Q: What chemical problem does this site on the Tsi6 domain-containing protein from Acinetobacter pose for an antibody?

A: The site spans two helices and the loops beside them. It mixes aromatic rings, a lysine, several amides and a glutamate-bearing tail, so a binder faces nonpolar surface, hydrogen-bonding groups and both signs of charge.

Q: Here are the sequences, numbered sequentially along each chain rather than by an antibody scheme.

Target: MKSSNPQKTDQFDQIILSRLLADDFAQPQIKDFDFYKERAVSQIQTAIHGIYKSNNQHEFTIAIAQANAFIDAAINFEFIDLTEKAKWLDDVAKAMRAQLIEESA

Starting Fv: VH: EVQLVESGGGLVQPGGSLKLSCAASGFTFESYKMNWVRQAPGKGLEWVARIYTKILDYDTYYADSVKDRFTISRDDSKNTAYLQMNNLKTEDTAVYYCARGKKLNHIPFAYWGQGTLVTVSS VL: QTVVTQEPSLTVSPGGTVTLTCGSSTGAVTTGHSPNWVQQKPGQAPRGLIGSTSNRGSGTPARFSGSLLGGKAALTLSGVQPEDEAEYYCLLWYNNAWVFGGGTKLTVL

Modelled complex:
């Protein structure tokens, strides 16, 4: 005597999984210190990527100013400390050198 | 010295495909974004595509005239950029140049290769 | 559709001064458009002369200067030499894309 259809069981599992992965399956996000700290750090990282991505002097200048502004805001709101600030400023300098200094083979 | 050498051009029928190569030497290729620019015979210059470096996840941009038909890529281990051209049209007939910028002066098309001719004709 | 407009041709005497202009169909040209100038001599590959409005490249003679003038980008050649006879392309930056002008053929007589 055969048991339940394995393919039918697999279909139920796939339906449940697709519901869990659906874009409309949202959970409340707790907006606490760690949530806003992650956003502040992400803004710094994105601004530093903007330095690397600059295609002209105008974009280069703006991207540096944005990176410095987001670092200043992050330290002012205590999302980062002085050690982390120094590391981010070093990353800005690294990005600036990458965009200004020609590299021979 | 900075050198860029394009290759892979030739005669192809409409609807065909070609892959161009840009062999680079004299600089740290992986640290530079790369562009393709074309020039139809007797006509002006037209920007085609740009590819960024690894730190920017090799992000790419295309002119509207070639979007979805052309793919720019690179292999940093071979110091080579590529332009895959699919569904070619007669208006794609041109000399294709690769170009590199100069960082200190923010000049995106400072160095050019000698170009490779692509002819799309029946 | 963005169009970048240049004079089709200009003539200048050796030692003279000439200004090439580069206009945008979208309005006044600004430093945000990052005007660039590229020189192409007959039968040769192009080379970059000026980037980011006014920055001269390596090997760009001092007689070439870039600026903004009257809502357009401008390339001024002061003390023009016979070897400056070439086609000059400007290009403008529009949100991740470069758009070339049609080029100016400069004749030195």
């Amino acid at each position: 005597m055969k048991s339940s259809n394995p393919q039918k069981t697999d279909q139920f599992d796939q339906i449940i999984l697709s519901r869990l992965l659906a874009d409309d399956f949202a959970q409340p996000q707790i907006k606490d210190f760690d949530f806003y700290k992650e956003r502040a750090v992400s803004q710094i990282q994105t601004a530093i990527h903007g330095i690397y991505k600059s295609n002209n002097q105008h974009e280069f200048t703006i991207a540096i100013a944005q990176a410095n502004a987001f670092i200043d805001a992050a330290i002012n709101f205590e999302f980062i400390d002085l050690t982390e600030k120094a590391k981010w400023l070093d990353d800005v300098a690294k990005a600036m050198r990458a965009q200004l200094i020609e590299e021979s083979a | 010295e900075v050198q860029l050498v394009e290759s892979g051009g030739g005669l192809v029928q409409p609807g065909g495909s070609l892959k161009l190569s840009c062999a680079a030497s004299g600089f740290t290729f992986e640290s530079y974004k790369m562009n393709w620019v074309r020039q139809a015979p007797g006509k002006g210059l037209e920007w085609v595509a740009r590819i960024y470096t690894k730190i920017l996840d090799y992000d790419t941009y295309y002119a509207d005239s070639v979007k979805d038909r052309f793919t720019i890529s690179r292999d940093d281990s071979k110091n080579t950029a590529y332009l895959q051209m699919n569904n070619l049209k007669t208006e794609d007939t041109a000399v294709y140049y690769c170009a590199r910028g100069k960082k200190l002066n923010h000049i995106p098309f400072a160095y050019w290769g000698q170009g490779t001719l692509v002819t799309v004709s029946s | 559709q963005t169009v970048v407009t240049q004079e089709p041709s200009l003539t200048v005497s050796p030692g003279g001064t000439v200004t090439l202009t580069c206009g945008s169909s979208t309005g006044a040209v600004t430093t945000g458009h990052s005007p660039n100038w590229v020189q192409q001599k007959p039968g040769q590959a192009p080379r970059g002369l000026i980037g980011s409005t006014s920055n001269r490249g390596s090997g760009t003679p001092a007689r070439f200067s870039g600026s903004l003038l009257g809502g357009k980008a401008a390339l001024t050649l002061s003390g023009v030499q016979p070897e400056d006879e070439a086609e000059y392309y400007c290009l403008l930056w529009y949100n991740n894309a470069w758009v070339f002008g049609g080029g100016t053929k400069l004749t030195v007589l």

How is each variant judged?

A: Nothing is measured in a lab: both the structures and the effects come from a computer model of the interface. Each variant is compared with its parent, the best design up to that point.

Q: What comes of heavy-chain T53F in CDR-H2 together with light-chain S34P in CDR-L1?

A: Predicted affinity rises, and this variant becomes the parent. Heavy-chain Thr53 has no lasting contact, whereas Phe53 rests against target Tyr52. Light-chain Pro34 lies against target Asn56, as the serine does. Among other shifts, heavy-chain Arg50 replaces heavy-chain Tyr52 in hydrogen bonding to target Asn55. The new aromatic pairing plausibly helps, but neither mutation is tested alone.

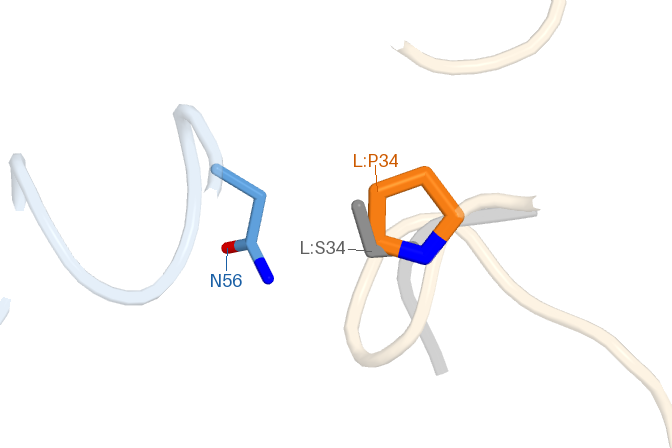
Light-chain S34P beside target Asn56, with the old side chain gray, the new one orange and the target blue. Each close-up shows one of several predicted models, with close polar atoms joined by dashes; the text follows the consensus of the predictions, so the two can differ.

Q: What about heavy-chain Y52N, in CDR-H2?

A: Predicted affinity falls sharply, so the parent stays. Heavy-chain Tyr52 lies against target Lys53, while asparagine finds no steady partner. A broad ring probably suits the lysine's hydrocarbon stem better than a short amide does. Heavy-chain Ser31, Tyr32 and Arg50 also lose hydrogen bonds to the target.

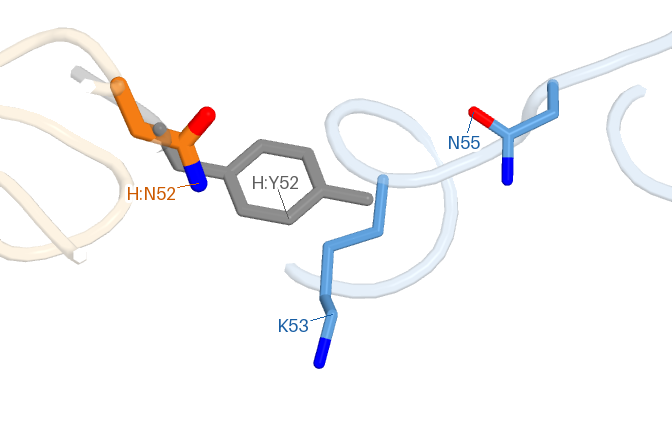
Heavy-chain Y52N with target Lys53 and Asn55.

Q: And heavy-chain F27W, in CDR-H1?

A: Predicted affinity is essentially unchanged, and the mutation is not kept. Either ring only grazes target Glu103, Ser104 and Ala105, so the extra aromatic surface seems to go unused.

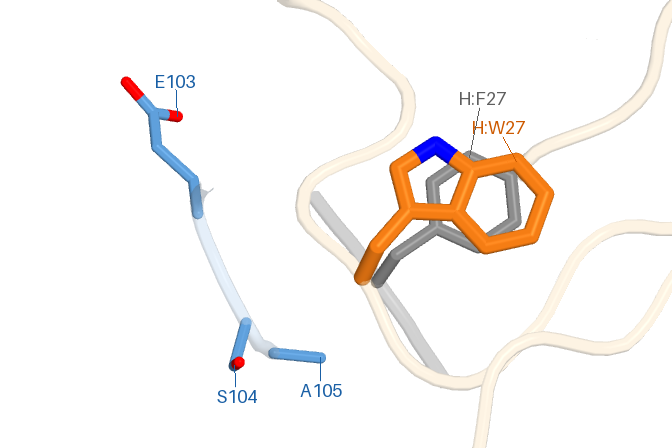
Heavy-chain F27W with target Glu103, Ser104 and Ala105.

Q: How does heavy-chain F27L fare at the same position?

A: It is expected to enhance affinity and is carried forward. Leucine merely brushes target Ala105, and the shifts elsewhere match those seen with tryptophan, so the contacts do not explain the gain.

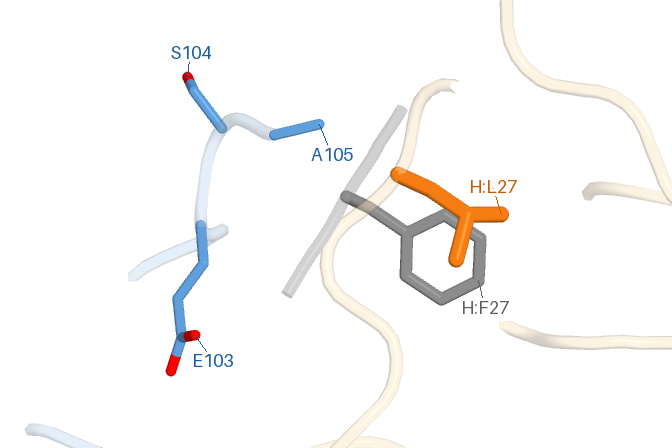
Heavy-chain F27L with target Glu103, Ser104 and Ala105.

Q: What happens with heavy-chain Y32W/N105Q, in CDR-H1 and CDR-H3?

A: The pair is expected to reduce affinity greatly and is dropped. Heavy-chain Tyr32 hydrogen bonds to target Glu102 and the backbone of target Glu103; tryptophan, lacking the hydroxyl, only leans on that Glu102. Heavy-chain Asn105 sits against target Asn55 and bonds to its backbone, while the longer glutamine holds no steady contact. Either loss could matter, and their shares cannot be separated.

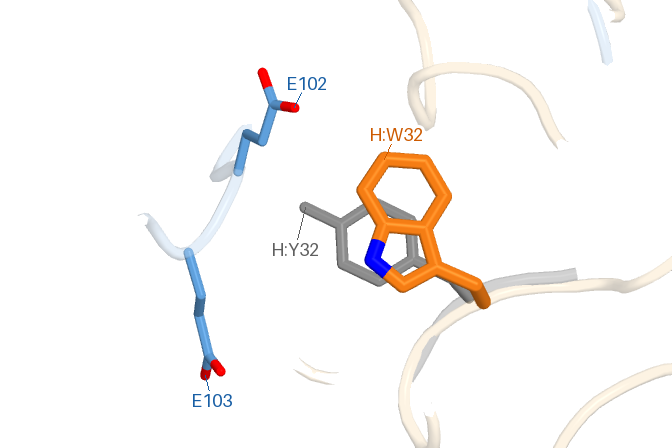
Heavy-chain Y32W with target Glu102 and Glu103.

Q: What does heavy-chain D59K do in CDR-H2?

A: Predicted affinity falls steeply, and aspartate stays. Heavy-chain Asp59 forms a salt bridge with target Lys53. Lysine removes that pairing and puts like charges near each other, which probably accounts for much of the fall. Heavy-chain Ser31 and Tyr32 also lose bonds to the target's glutamates, and new bonds elsewhere do not compensate.

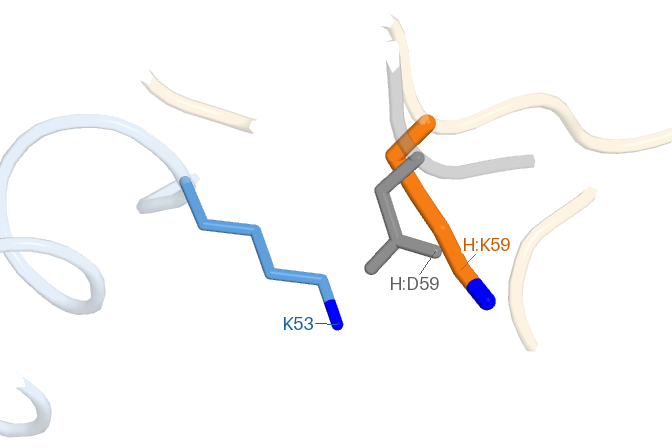
Heavy-chain D59K with target Lys53.

Q: And heavy-chain L104I, in CDR-H3?

A: This is expected to reduce affinity, so leucine is retained. Heavy-chain Leu104 nestles against target Asn56, Phe60 and Gln99, whereas isoleucine only skims target Leu100. The two are the same size, but isoleucine branches closer to the backbone, suggesting that shape matters here.

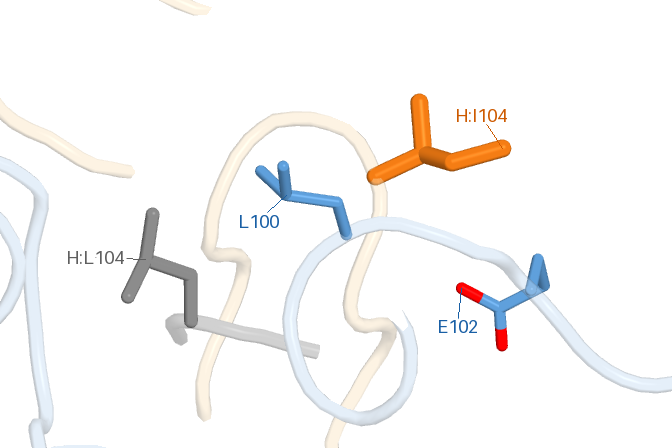
Heavy-chain L104I with target Leu100 and Glu102, the parent overlaid on the variant's pose.

Q: What is the effect of heavy-chain T28V/R50N, in CDR-H1 and CDR-H2?

A: There is a large fall in predicted affinity, and neither mutation is kept. Heavy-chain Val28 still touches target Glu103, but lacks threonine's hydroxyl and loses the hydrogen bond to the backbone of target Ser104. Heavy-chain Asn50, much shorter than arginine, loses the bond to target Asn55. Both changes remove polar contacts, so either or both may be responsible.

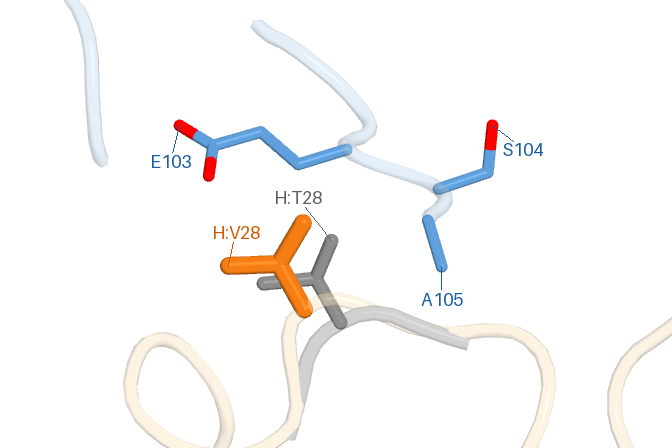
Heavy-chain T28V with target Glu103, Ser104 and Ala105, the parent overlaid on the variant's pose.

Q: How about heavy-chain I55F, in CDR-H2?

A: Predicted affinity falls a long way, leaving the parent in place. Heavy-chain Ile55 rests on target Tyr52; phenylalanine keeps that contact and also reaches target His49. The contacts alone do not explain the loss, though the larger, rigid ring may fit awkwardly.

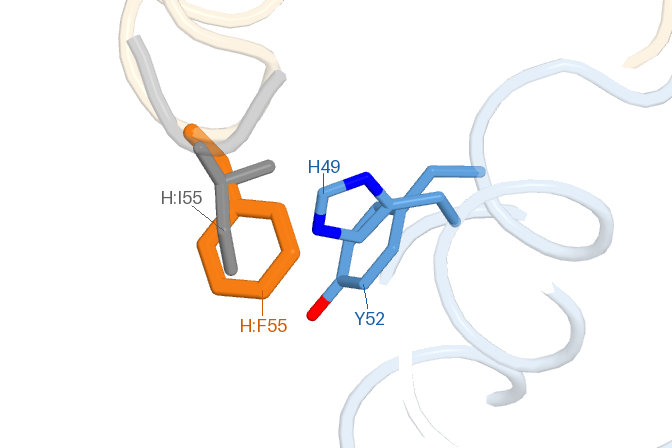
Heavy-chain I55F with target His49 and Tyr52.

Q: What follows from heavy-chain K102P, in CDR-H3?

A: The mutation is expected to reduce affinity severely and is set aside. Heavy-chain Lys102 lies along target Glu102, while proline makes only glancing contact with target Asn55. Heavy-chain Thr28, Ser31 and Tyr32 also lose contacts with the acidic tail. Proline removes a positive charge and restricts the backbone, either of which could unsettle this region.

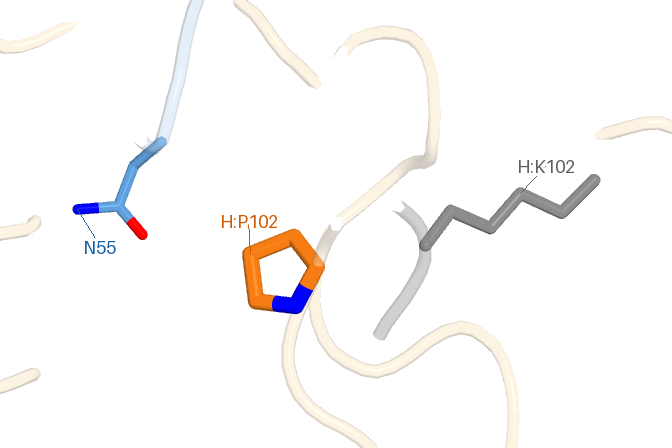
Heavy-chain K102P with target Asn55, the parent overlaid on the variant's pose.

Q: And at the neighboring position, heavy-chain K103T?

A: Predicted affinity falls sharply, so lysine remains. Heavy-chain Lys103 forms a salt bridge with target Glu103, hydrogen bonds to the backbone of target Ala98, and uses its own backbone to bond to target Glu102. Threonine instead touches target Ile101 and bonds to its backbone. Heavy-chain Arg100 picks up a salt bridge to target Glu103, but CDR-H1 loses contacts with the tail. Lysine's combination of reach and charge appears important.

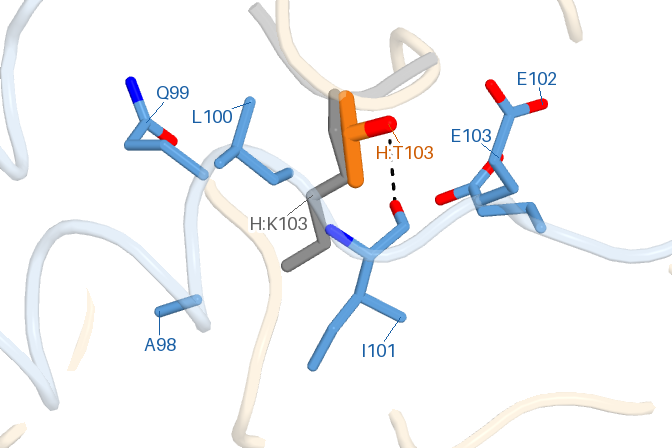
Heavy-chain K103T with target residues Ala98 through Glu103.

Q: What does heavy-chain I55V do in CDR-H2?

A: Predicted affinity holds about level, and the parent keeps isoleucine. Valine preserves the contact with target Tyr52 despite being a carbon smaller. Taken with the phenylalanine result, this suggests that the position suits a compact aliphatic side chain.

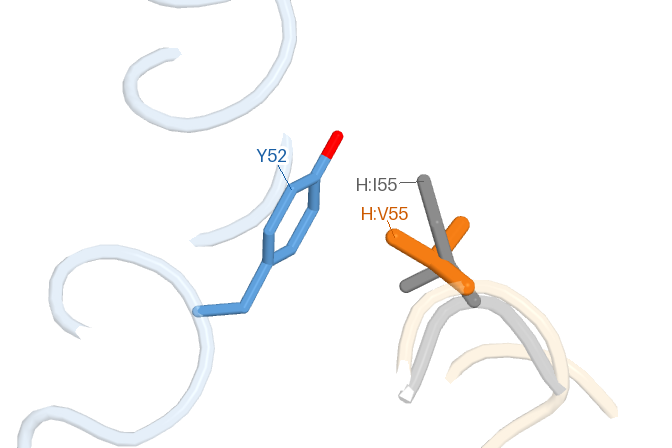
Heavy-chain I55V with target Tyr52.

Q: What about heavy-chain H106R, in CDR-H3?

A: Predicted affinity rises, making this the new parent. In the preceding parent, heavy-chain His106 has no stable partner on the target. Arginine forms a salt bridge with target Glu102 and a hydrogen bond to the backbone of target Gln99. Its length and dependable positive charge probably let it engage the acidic tail while existing contacts stay intact.

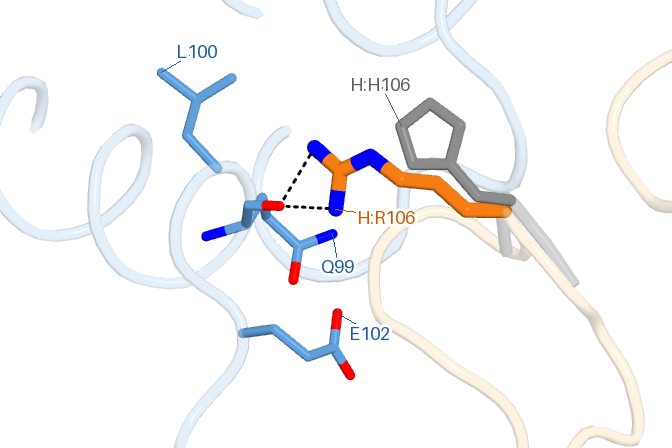
Heavy-chain H106R with target Gln99, Leu100 and Glu102.

Q: How does heavy-chain N105R fare, one position earlier?

A: It is expected to reduce affinity greatly and is not adopted. Heavy-chain Asn105 fits against target Asn55 and bonds to its backbone, whereas arginine settles on no partner. Heavy-chain Lys103 and Arg106 lose their salt bridges too. Another long cation may crowd or repel its neighbors in an already positive loop.

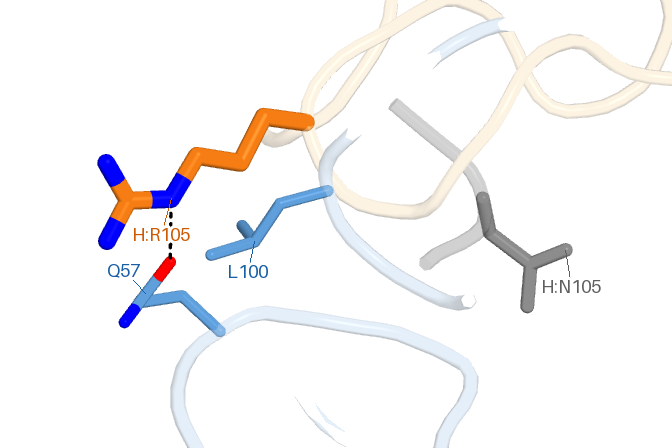
Heavy-chain N105R with target Gln57 and Leu100, the parent overlaid on the variant's pose.

Q: And heavy-chain L27Y/L104I, in CDR-H1 and CDR-H3?

A: Predicted affinity falls steeply, and the parent stands. Heavy-chain Tyr27, like leucine, hardly reaches the target's tail. Heavy-chain Ile104 keeps contact with target Phe60 and Gln99 and trades target Ser54 for Asn56. Elsewhere, heavy-chain Lys103 loses its salt bridge and heavy-chain Arg106 its bond to the target backbone. Since L104I alone is unfavorable in an earlier parent, it likely contributes, but the tyrosine's share is unknown.

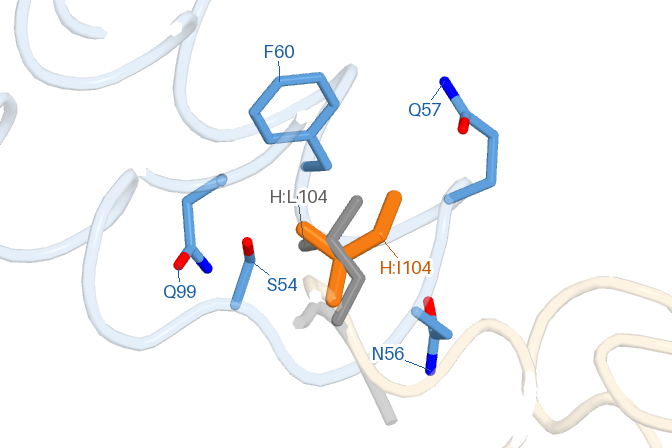
Heavy-chain L104I with target Ser54, Asn56, Gln57, Phe60 and Gln99.

Q: Which design comes out best overall?

A: The one carrying heavy-chain F27L/T53F/H106R and light-chain S34P. Its predicted affinity is far above that of the starting Fv, and its interface is modelled with confidence.

Its sequence: VH: EVQLVESGGGLVQPGGSLKLSCAASGLTFESYKMNWVRQAPGKGLEWVARIYFKILDYDTYYADSVKDRFTISRDDSKNTAYLQMNNLKTEDTAVYYCARGKKLNRIPFAYWGQGTLVTVSS VL: QTVVTQEPSLTVSPGGTVTLTCGSSTGAVTTGHPPNWVQQKPGQAPRGLIGSTSNRGSGTPARFSGSLLGGKAALTLSGVQPEDEAEYYCLLWYNNAWVFGGGTKLTVL

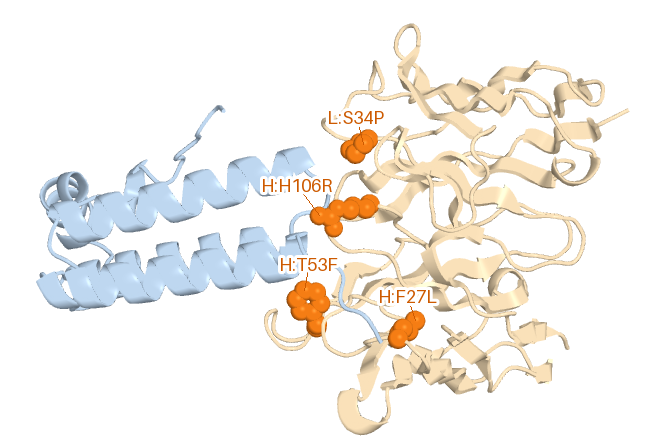
The whole final complex, with the target pale blue, the binder pale orange and the side chains that differ from the start as orange spheres.

Q: So what does this target want from a binder?

A: Around target Glu102 and Glu103, the predictions favor long, positive side chains at heavy-chain positions 102, 103 and 106. Hydroxyl-bearing heavy-chain Thr28, Ser31 and Tyr32 add hydrogen bonds to that tail, though none is tested alone.

Around target Tyr52 and Lys53, they favor an aromatic ring at heavy-chain 52, an acid at heavy-chain 59, and isoleucine or valine at heavy-chain 55. Heavy-chain Phe53 adds packing here, with its benefit seen only alongside light-chain Pro34.

Near target Asn55 and Phe60, they favor heavy-chain Leu104 for packing and Asn105 for a backbone hydrogen bond, possibly supported by heavy-chain Arg50. At the rim, leucine is preferred at heavy-chain 27, for reasons that remain unclear.

In the heavy chain, the predictions argue against reversing the charge at 59, shortening 52 or 103, and placing a bulky ring at 55, proline at 102, isoleucine at 104 or arginine at 105. Added positive charge appears useful where it reaches an acidic partner, and costly where it displaces an existing polar contact.